# Reshaping a minibinder against ThiC, one step at a time

Let's begin with a methionine. It sat on a strand of our target, the thiamine biosynthesis protein ThiC from Thermoprotei, where its flexible, sulfur-bearing side chain formed part of a largely nonpolar patch.

The target sequence, possibly a single domain of the protein, was: MGIIDEAKRGQITDEMRAISKLEGIPVEKVRNRISEGKIMLIRNAKYPSRKLVPIGKGLTTKVNVNIGTSSEVVDLDMELQKVKVANKWGDTLMDLSTGGDLDAIRRDIIKASDLPVGTVPVYQIFIESFKKKSGGAYFTEDELLNTVEKHLKDGLNPFSR

The starting minibinder was: MTQEELDELADEIVDILERNIDLPMVVFKDRDPDGRLIQLTVFFSDGRQWIEIDILGLKRRKS

The predicted pose of the binder on its target:
Amino acid sequence: MGIIDEAKRGQITDEMRAISKLEGIPVEKVRNRISEGKIMLIRNAKYPSRKLVPIGKGLTTKVNVNIGTSSEVVDLDMELQKVKVANKWGDTLMDLSTGGDLDAIRRDIIKASDLPVGTVPVYQIFIESFKKKSGGAYFTEDELLNTVEKHLKDGLNPFSR
Amino acid sequence: MTQEELDELADEIVDILERNIDLPMVVFKDRDPDGRLIQLTVFFSDGRQWIEIDILGLKRRKS
């Protein structure tokens, strides 16, 4: 039972109370906005005890840190150093990697991050497609789904429900 | 692509994800100042993860 479902049933959870305290917003308003999809609570889903970050209208501005390898520079140690800085000073992290073993890099970044981690699955689709042709970016329904599901599984602990 | 074509592509992508991924999701449409859809930000399962999908350069192939 997820927090959106609890909010829709009118329940006040400990996460909603924590957001109310952190953001200075009445807890009932937090619940209502979660139920409407206007506030999201995000975290590193593979390591759910790590930082919980509220995103939404009327909340404090959050600092997103973009990192990731490029086709020209594949230096995972440098990216992990950026993760350490982001853990200290940022609120969210985005892995924008396009060079190297994208699956391995993503997994290492998620492991190192205290912050919620976002990804861009379409970058991976395009990188893998460019080996087969040049020119514009294309996807199929299967390519979209397979890549998105892979990213979701890497960010989720199947035993932490 | 026209604004209508970009919006239709975005709706197709959202429909594909909603039909096939059995997780709650929330979608934000990010637009430029002229109202042209630039990207989608999709949050799954109470916002545990999100993805961004660039719309302007994306073309759909038939499977």

That methionine was the target's Met94, and the binder's third strand lay against it. The binder's helix rested on the target helix carrying Leu144, Leu145 and Val148, while its fourth strand paired with the target around Phe139. The binder had 63 residues, so any higher number belongs to the target, and I'll flag the target's lower numbers as they come.

A script chose the substitutions, each time applying them to the best design so far, against which the variant was then judged. Every structure and outcome here was computed rather than measured, reflecting how a structure prediction model rated each variant's interface.

## 1. Arg60→Tyr

The first step put Arg60→Tyr into the binder's fourth strand, and the modelled interface was essentially unchanged. Arginine had rested against the target's Phe139 and formed a salt bridge with Glu141, whereas tyrosine found no lasting partner. Binder Asp46 and Lys59 lost hydrogen bonds too. That salt bridge apparently mattered less than one might expect, and the starting design stayed.

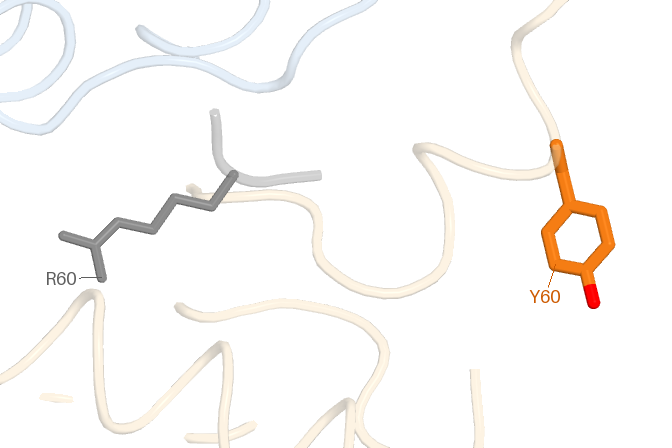
Arg60→Tyr, with the old binder laid onto the new pose, the old side chain gray and the new one orange; target residues, blue in close-ups, were too distant to draw. Throughout, dashed lines are the polar contacts of just the one model drawn; the description keeps to bonds found in a majority of the models.

## 2. Gln49→Met

With Gln49→Met, in the loop before the binder's third strand, the modelled interface improved. Glutamine had touched the target's Leu152 and Gly155; methionine kept both and reached Leu156. A nonpolar side chain probably suited those leucines better than an amide did. The gain came although binder Asp46 let go of target Ile3 and binder Arg61 lost its salt bridge to Glu143. Met49 was carried forward.

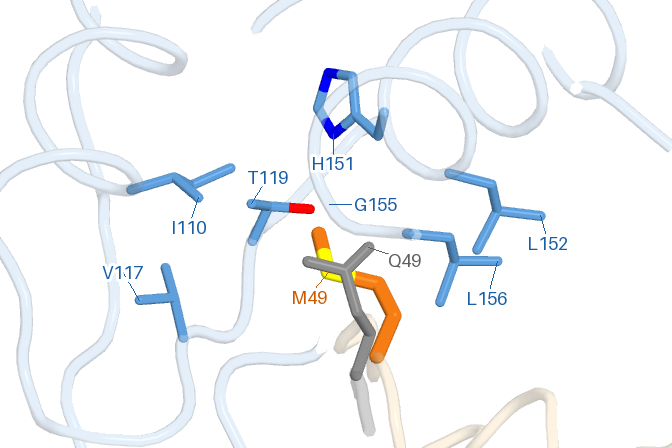
Gln49→Met, with target residues including Leu152, Gly155 and Leu156.

## 3. Leu58→Phe

Next came Leu58→Phe in the fourth strand, and the modelled interface deteriorated. Leucine had nestled against the target's Ala137 and Phe139, but phenylalanine made no consistent contact. Next door, binder Lys59 lost its backbone hydrogen bond to Ala137 and its packing against Tyr138. The rigid ring may have fitted poorly and disturbed the strand pairing. Leucine remained.

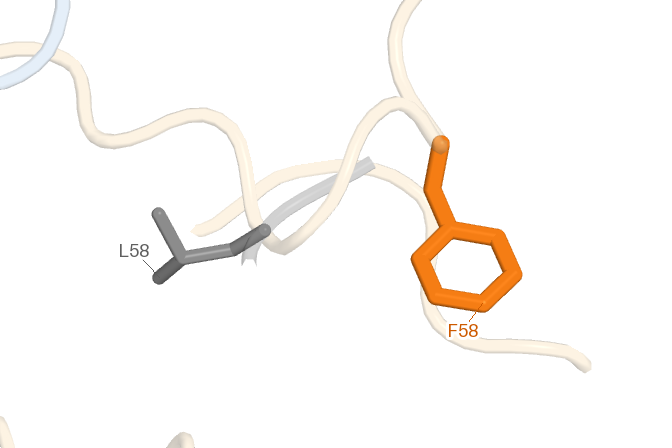
Leu58→Phe, with the old binder laid onto the new pose and no target residue near enough to draw.

## 4. Ile13→Tyr

Ile13→Tyr, in the binder's helix, made the modelled interface deteriorate sharply. Isoleucine had leaned on the target's Phe139. With tyrosine the binder could not be placed reliably, leaving no new contacts to interpret. Plausibly, a long ring with a polar tip was too much for this hydrophobic spot. The substitution was dropped.

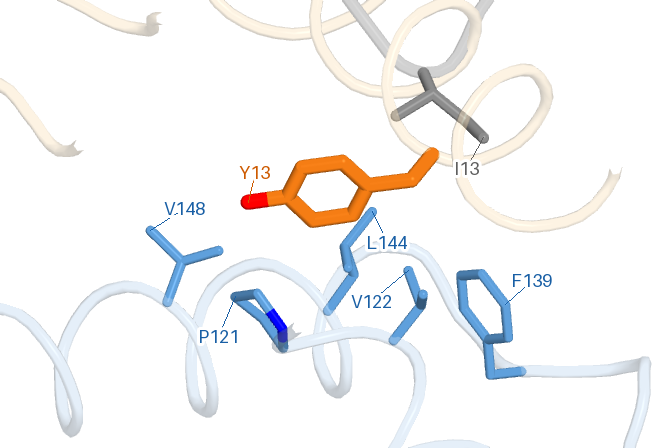
Ile13→Tyr, shown with target Pro121, Val122, Phe139, Leu144 and Val148.

## 5. Val26→Ile, Met49→Gln and Trp50→Phe

This step combined Val26→Ile in the first strand, Met49→Gln in the loop and Trp50→Phe in the third strand. The modelled interface deteriorated, and the set was discarded.

Binder position 26 still touched target Met40. Gln49 kept methionine's partners, adding target Ala45 and a hydrogen bond to the Leu152 backbone. Phe50 stayed on the Met94 patch, but without tryptophan's contact with Thr92 or its backbone bond to Thr119. This step alone could not assign blame, though it did undo the helpful substitution from step 2.

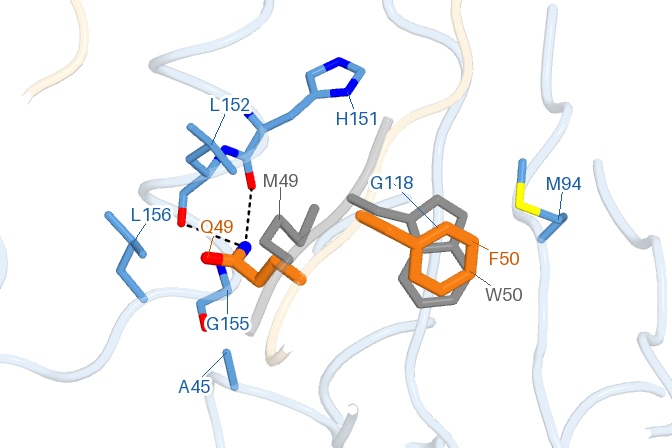
Trp50→Phe and Met49→Gln, with target residues including Ala45, Met94, Gly118 and Leu152.

## 6. Arg19→Tyr and Arg61→Leu

After Arg19→Tyr in the helix and Arg61→Leu in the binder's tail, the modelled interface deteriorated badly. Arg19 had only grazed the target's Glu141, and Arg61 had lain against Thr140. The variant had no trustworthy placement, a collapse those modest contacts did not explain. Removing positive charge near an acidic stretch of the target may have contributed. Both arginines stayed.

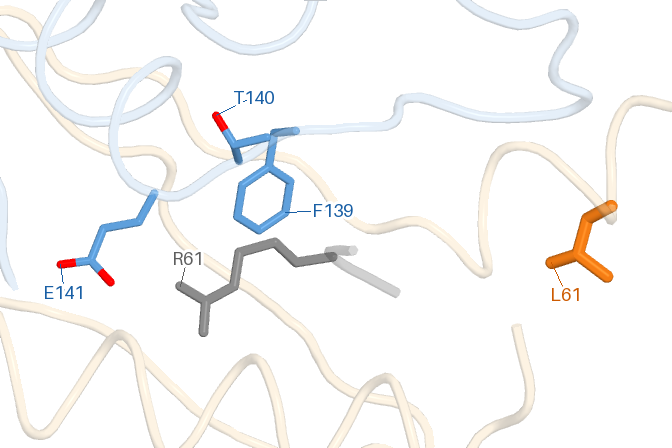
Arg61→Leu, with the variant laid onto the earlier design's pose beside target Phe139, Thr140 and Glu141.

## 7. Gly47→Ile, Lys59→Phe and Arg60→Val

Gly47→Ile in the loop, together with Lys59→Phe and Arg60→Val in the fourth strand, left the modelled interface about level. Glycine had skimmed the target from Met40 to Arg43, while isoleucine reached Leu152 and Leu156. Phe59 met Phe126, giving up lysine's backbone bond to Ala137 and contact with Tyr138. Position 60 went from brushing Tyr138 to having no stable partner.

The whole binder shifted, with its Arg48 gaining hydrogen bonds as its Ile13 and Ile21 lost packing. Gains and losses seemingly cancelled, and nothing was carried forward.

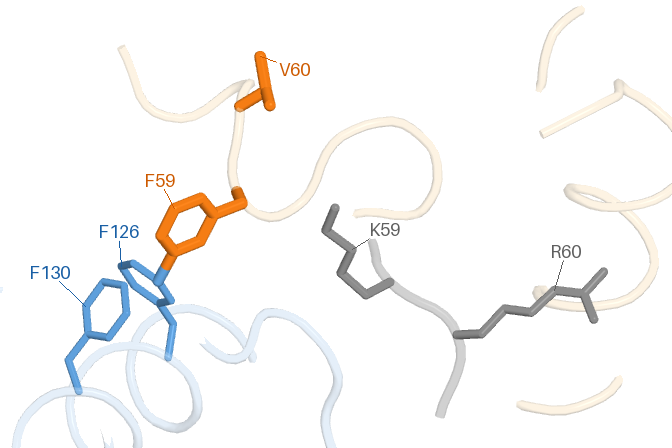
Lys59→Phe and Arg60→Val near target Phe126 and Phe130, with the old binder laid onto the new pose.

## 8. Asn20→Val

At the end of the binder's helix, Asn20→Val caused the modelled interface to deteriorate. Valine touched the target's Leu145 just as asparagine had, but binder Leu17, Ile21 and Phe44 lost their contacts with Leu144, Leu145 and Val148, respectively. Valine branches close to the backbone and often sits awkwardly at a helix end, so it may have displaced its neighbors. Asparagine was retained.

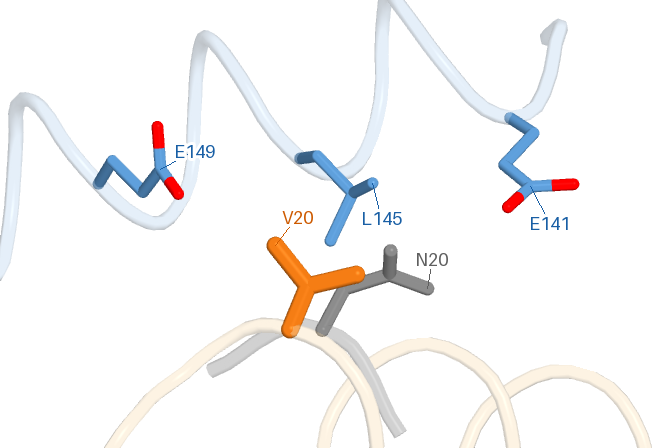
Asn20→Val beside target Glu141, Leu145 and Glu149.

## 9. Trp50→Phe

Trp50→Phe now came alone, and the modelled interface improved. The smaller ring gave up target Ile42 and Thr92 but held Met94, Pro116, Val117 and Gly118, and this time the backbone bond to Thr119 survived. Binder Met49 also gained His151. Perhaps a more compact aromatic let the strand and loop settle better.

Phe50 joined the best design so far. Looking back, the setback in step 5 seemed to lie with the accompanying substitutions, or with the combination.

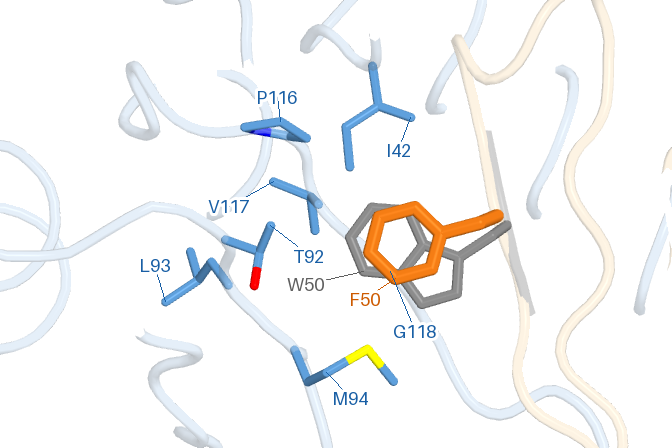
Trp50→Phe, with target residues including Ile42, Thr92, Met94 and Pro116.

## 10. Val26→Leu, Arg48→Gly and Met49→Ile

Val26→Leu in the first strand arrived with Arg48→Gly and Met49→Ile in the loop, and the modelled interface improved again. Leu26 kept target Met40 and reached target Ile55. Gly48 made only glancing contacts where arginine had rested on target Ala45. Ile49 held His151 and Leu152, exchanging Thr119, Gly155 and Leu156 for Val117.

Although some packing was lost elsewhere, binder Phe28 and Phe43 also gained target Ile55, and binder Pro24 met target Ile4. This extended hydrophobic cluster might explain the gain, but no single substitution could take the credit. All three were kept.

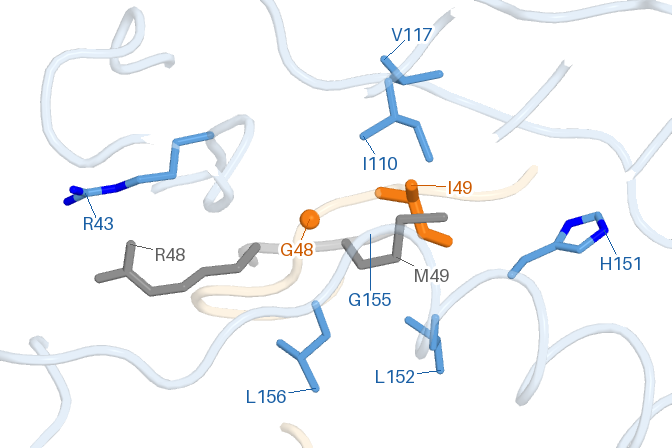
Met49→Ile and Arg48→Gly, with target residues including Arg43, Val117, His151 and Leu152.

## 11. Ile49→Gln, Glu52→Gln and Arg61→Ile

With Ile49→Gln in the loop, Glu52→Gln in the third strand and Arg61→Ile in the tail, the modelled interface held roughly steady. Gln49 kept the target's Val117 and Leu152, added Ile110 and Gly155, and hydrogen-bonded to the His151 backbone. Gln52 preserved glutamate's contacts with Met94 and Thr119. Ile61 added Thr140 and removed a positive charge near Lys133.

Binder Gly48 even gained backbone bonds to target Arg43 and Val117. Extra contacts thus did not guarantee a better prediction, and the step 10 design stayed.

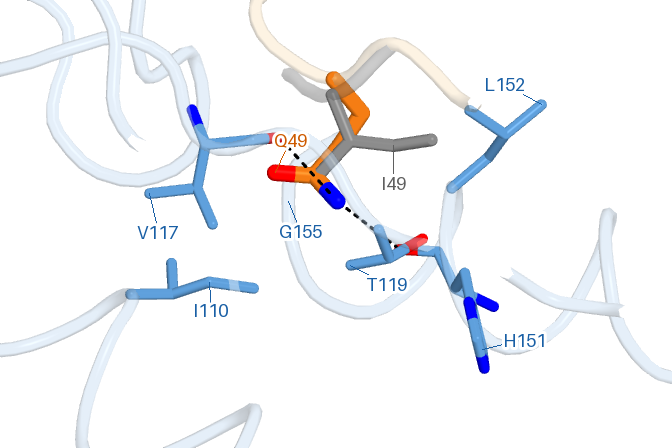
Ile49→Gln, with target residues including Ile110, Val117, His151 and Leu152.

## 12. Ser45→Lys

Ser45→Lys, just after the binder's second strand, brought a steep deterioration in the modelled interface. Serine had sat against target Met40, and with lysine the model found no convincing arrangement of the complex. A long, charged side chain probably could not be accommodated against that nonpolar surface. Serine kept its place.

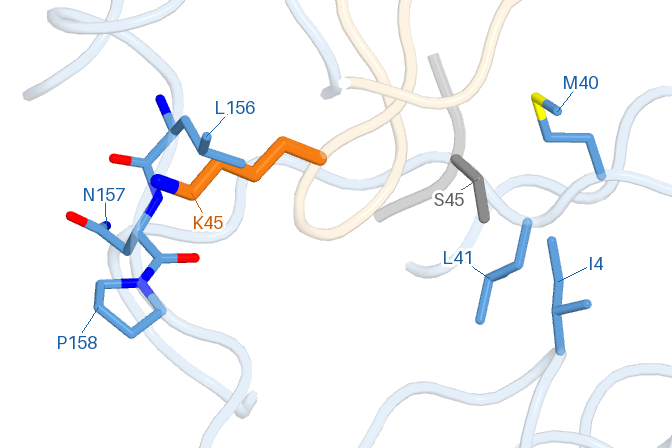
Ser45→Lys, with the variant laid onto the earlier design's pose near target residues including Ile4, Met40, Leu41 and Leu156.

## 13. Phe28→Trp and Phe43→Met

When Phe28→Trp in the first strand was paired with Phe43→Met in the second, the modelled interface deteriorated severely. Both phenylalanines had pressed against target Ile55, and neither replacement did. Trp28 merely brushed target Gly56 and Lys57, while Met43 kept target Ile42 and picked up target Met40. Binder Pro24, Ser45 and Arg60 lost packing as well.

The cluster formed in step 10 appeared to have come apart, though either substitution could have been responsible. Neither was kept.

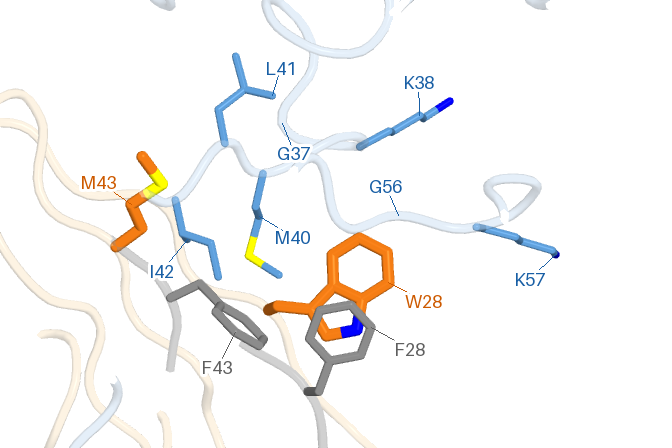
Phe43→Met and Phe28→Trp, with target residues including Met40, Ile42, Gly56 and Lys57.

## 14. Glu52→Gln and Arg61→Ile

Glu52→Gln and Arg61→Ile returned with Ile49 left in place, and the modelled interface improved. Gln52 retained the packing against Met94 and the backbone bond to Thr119, now without a charge beside the methionine. Ile61 kept Tyr138 and the backbone bond to Phe139, added Thr140, and removed a likely repulsion from Lys133. Binder Leu58 gained Ala137.

Losing either charge could have helped, and both substitutions were carried forward. The only difference from step 11 was position 49, suggesting that glutamine there had cancelled the benefit.

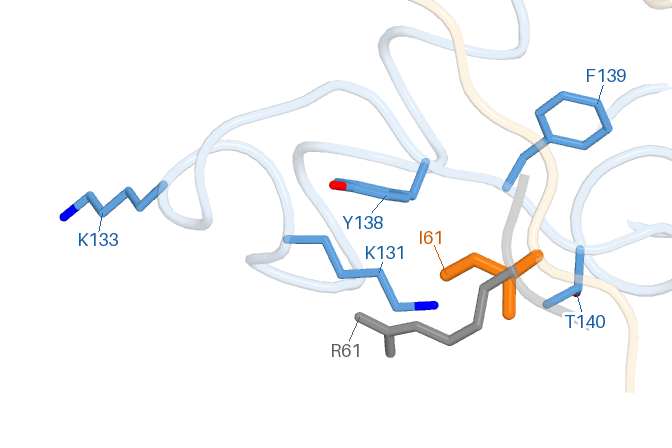
Arg61→Ile beside target Lys131, Lys133, Tyr138, Phe139 and Thr140.

## 15. Ile51→Val

Ile51→Val, in the third strand, made little difference to the modelled interface. Isoleucine had spanned the target's Pro121 and Val148, while the shorter valine reached only Pro121. Binder Phe44 picked up Val148, which may have compensated. The best design so far kept isoleucine.

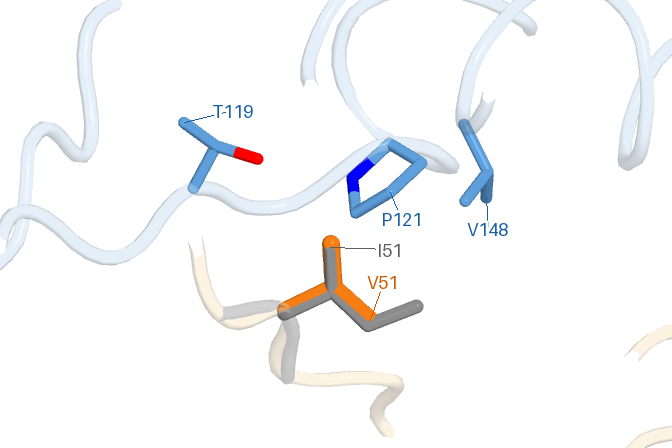
Ile51→Val with target Thr119, Pro121 and Val148.

## 16. Asn20→Gly

Back at the helix end came Asn20→Gly, and the modelled interface deteriorated drastically. Asparagine had rested on the target's Leu145; the glycine variant could not be positioned with confidence. Glycine offers no side chain for packing and loosens helices. Taken with valine in step 8, this suggested that the local backbone shape mattered. Asn20 stayed.

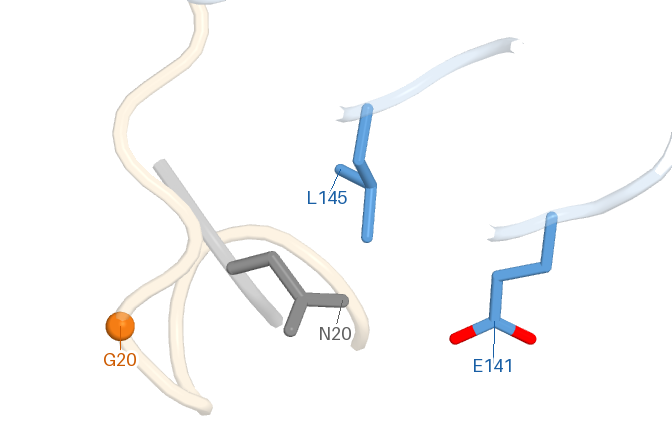
Asn20→Gly, with the variant laid onto the earlier design's pose beside target Glu141 and Leu145.

## 17. Phe50→Leu

With Phe50→Leu in the third strand, the modelled interface deteriorated greatly. In the best design so far, phenylalanine covered target Ile42, Thr92, Met94, Pro116, Val117 and Gly118. Leucine packed against only Met94 and Gly118, although the backbone bonds to Val117 and Thr119 persisted. Binder Ile49 also lost His151. Leucine presumably lacked the broad, flat face needed to cover this patch, and it was rejected.

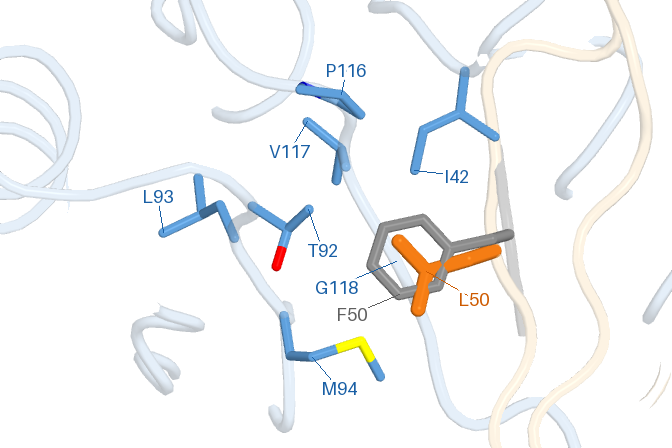
Phe50→Leu, with target residues including Ile42, Thr92, Met94, Pro116 and Gly118.

## The resulting design and what the target wanted

The overall best was the design from step 14, whose modelled interface was confidently predicted and greatly improved over the start. It carried Val26→Leu, Arg48→Gly, Gln49→Ile, Trp50→Phe, Glu52→Gln and Arg61→Ile.

Its sequence was: MTQEELDELADEIVDILERNIDLPMLVFKDRDPDGRLIQLTVFFSDGGIFIQIDILGLKRIKS

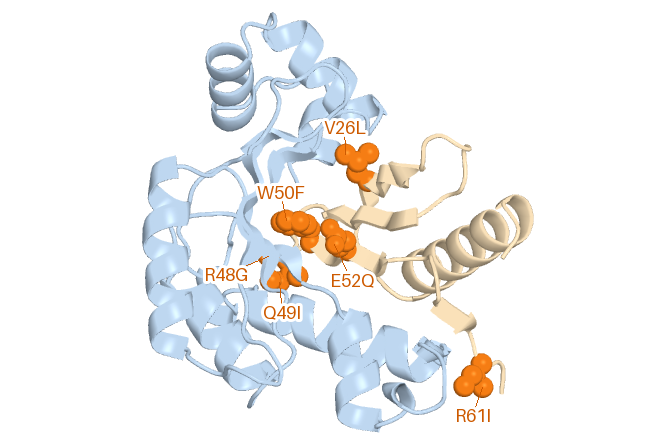
The whole final complex, with the target pale blue, the binder pale orange and side chains that differ from the start as orange spheres.

So what should you take away? The predictions favored a binder that paired its backbone with the target at Val117 and Thr119, and again at Ala137 and Phe139, with closely fitted nonpolar side chains around those bonds. On the Met94 patch, they preferred phenylalanine at binder position 50 to tryptophan, and strongly to leucine. At position 49, facing Leu152, methionine or isoleucine did better than glutamine.

Other preferences emerged only in groups: binder Leu26, Phe28 and Phe43 over target Met40, Ile42 and Ile55, and uncharged residues at binder positions 52 and 61. Position 60 tolerated change, and position 51 accepted valine.

What the predictions argued against was a large ring in place of binder Ile13 or Leu58 beside Phe139, lysine in place of the small Ser45, valine or glycine in place of Asn20, and the pairing of Tyr19 with Leu61. Across this site, they favored hydrophobic side chains whose size and shape matched the surface beneath them.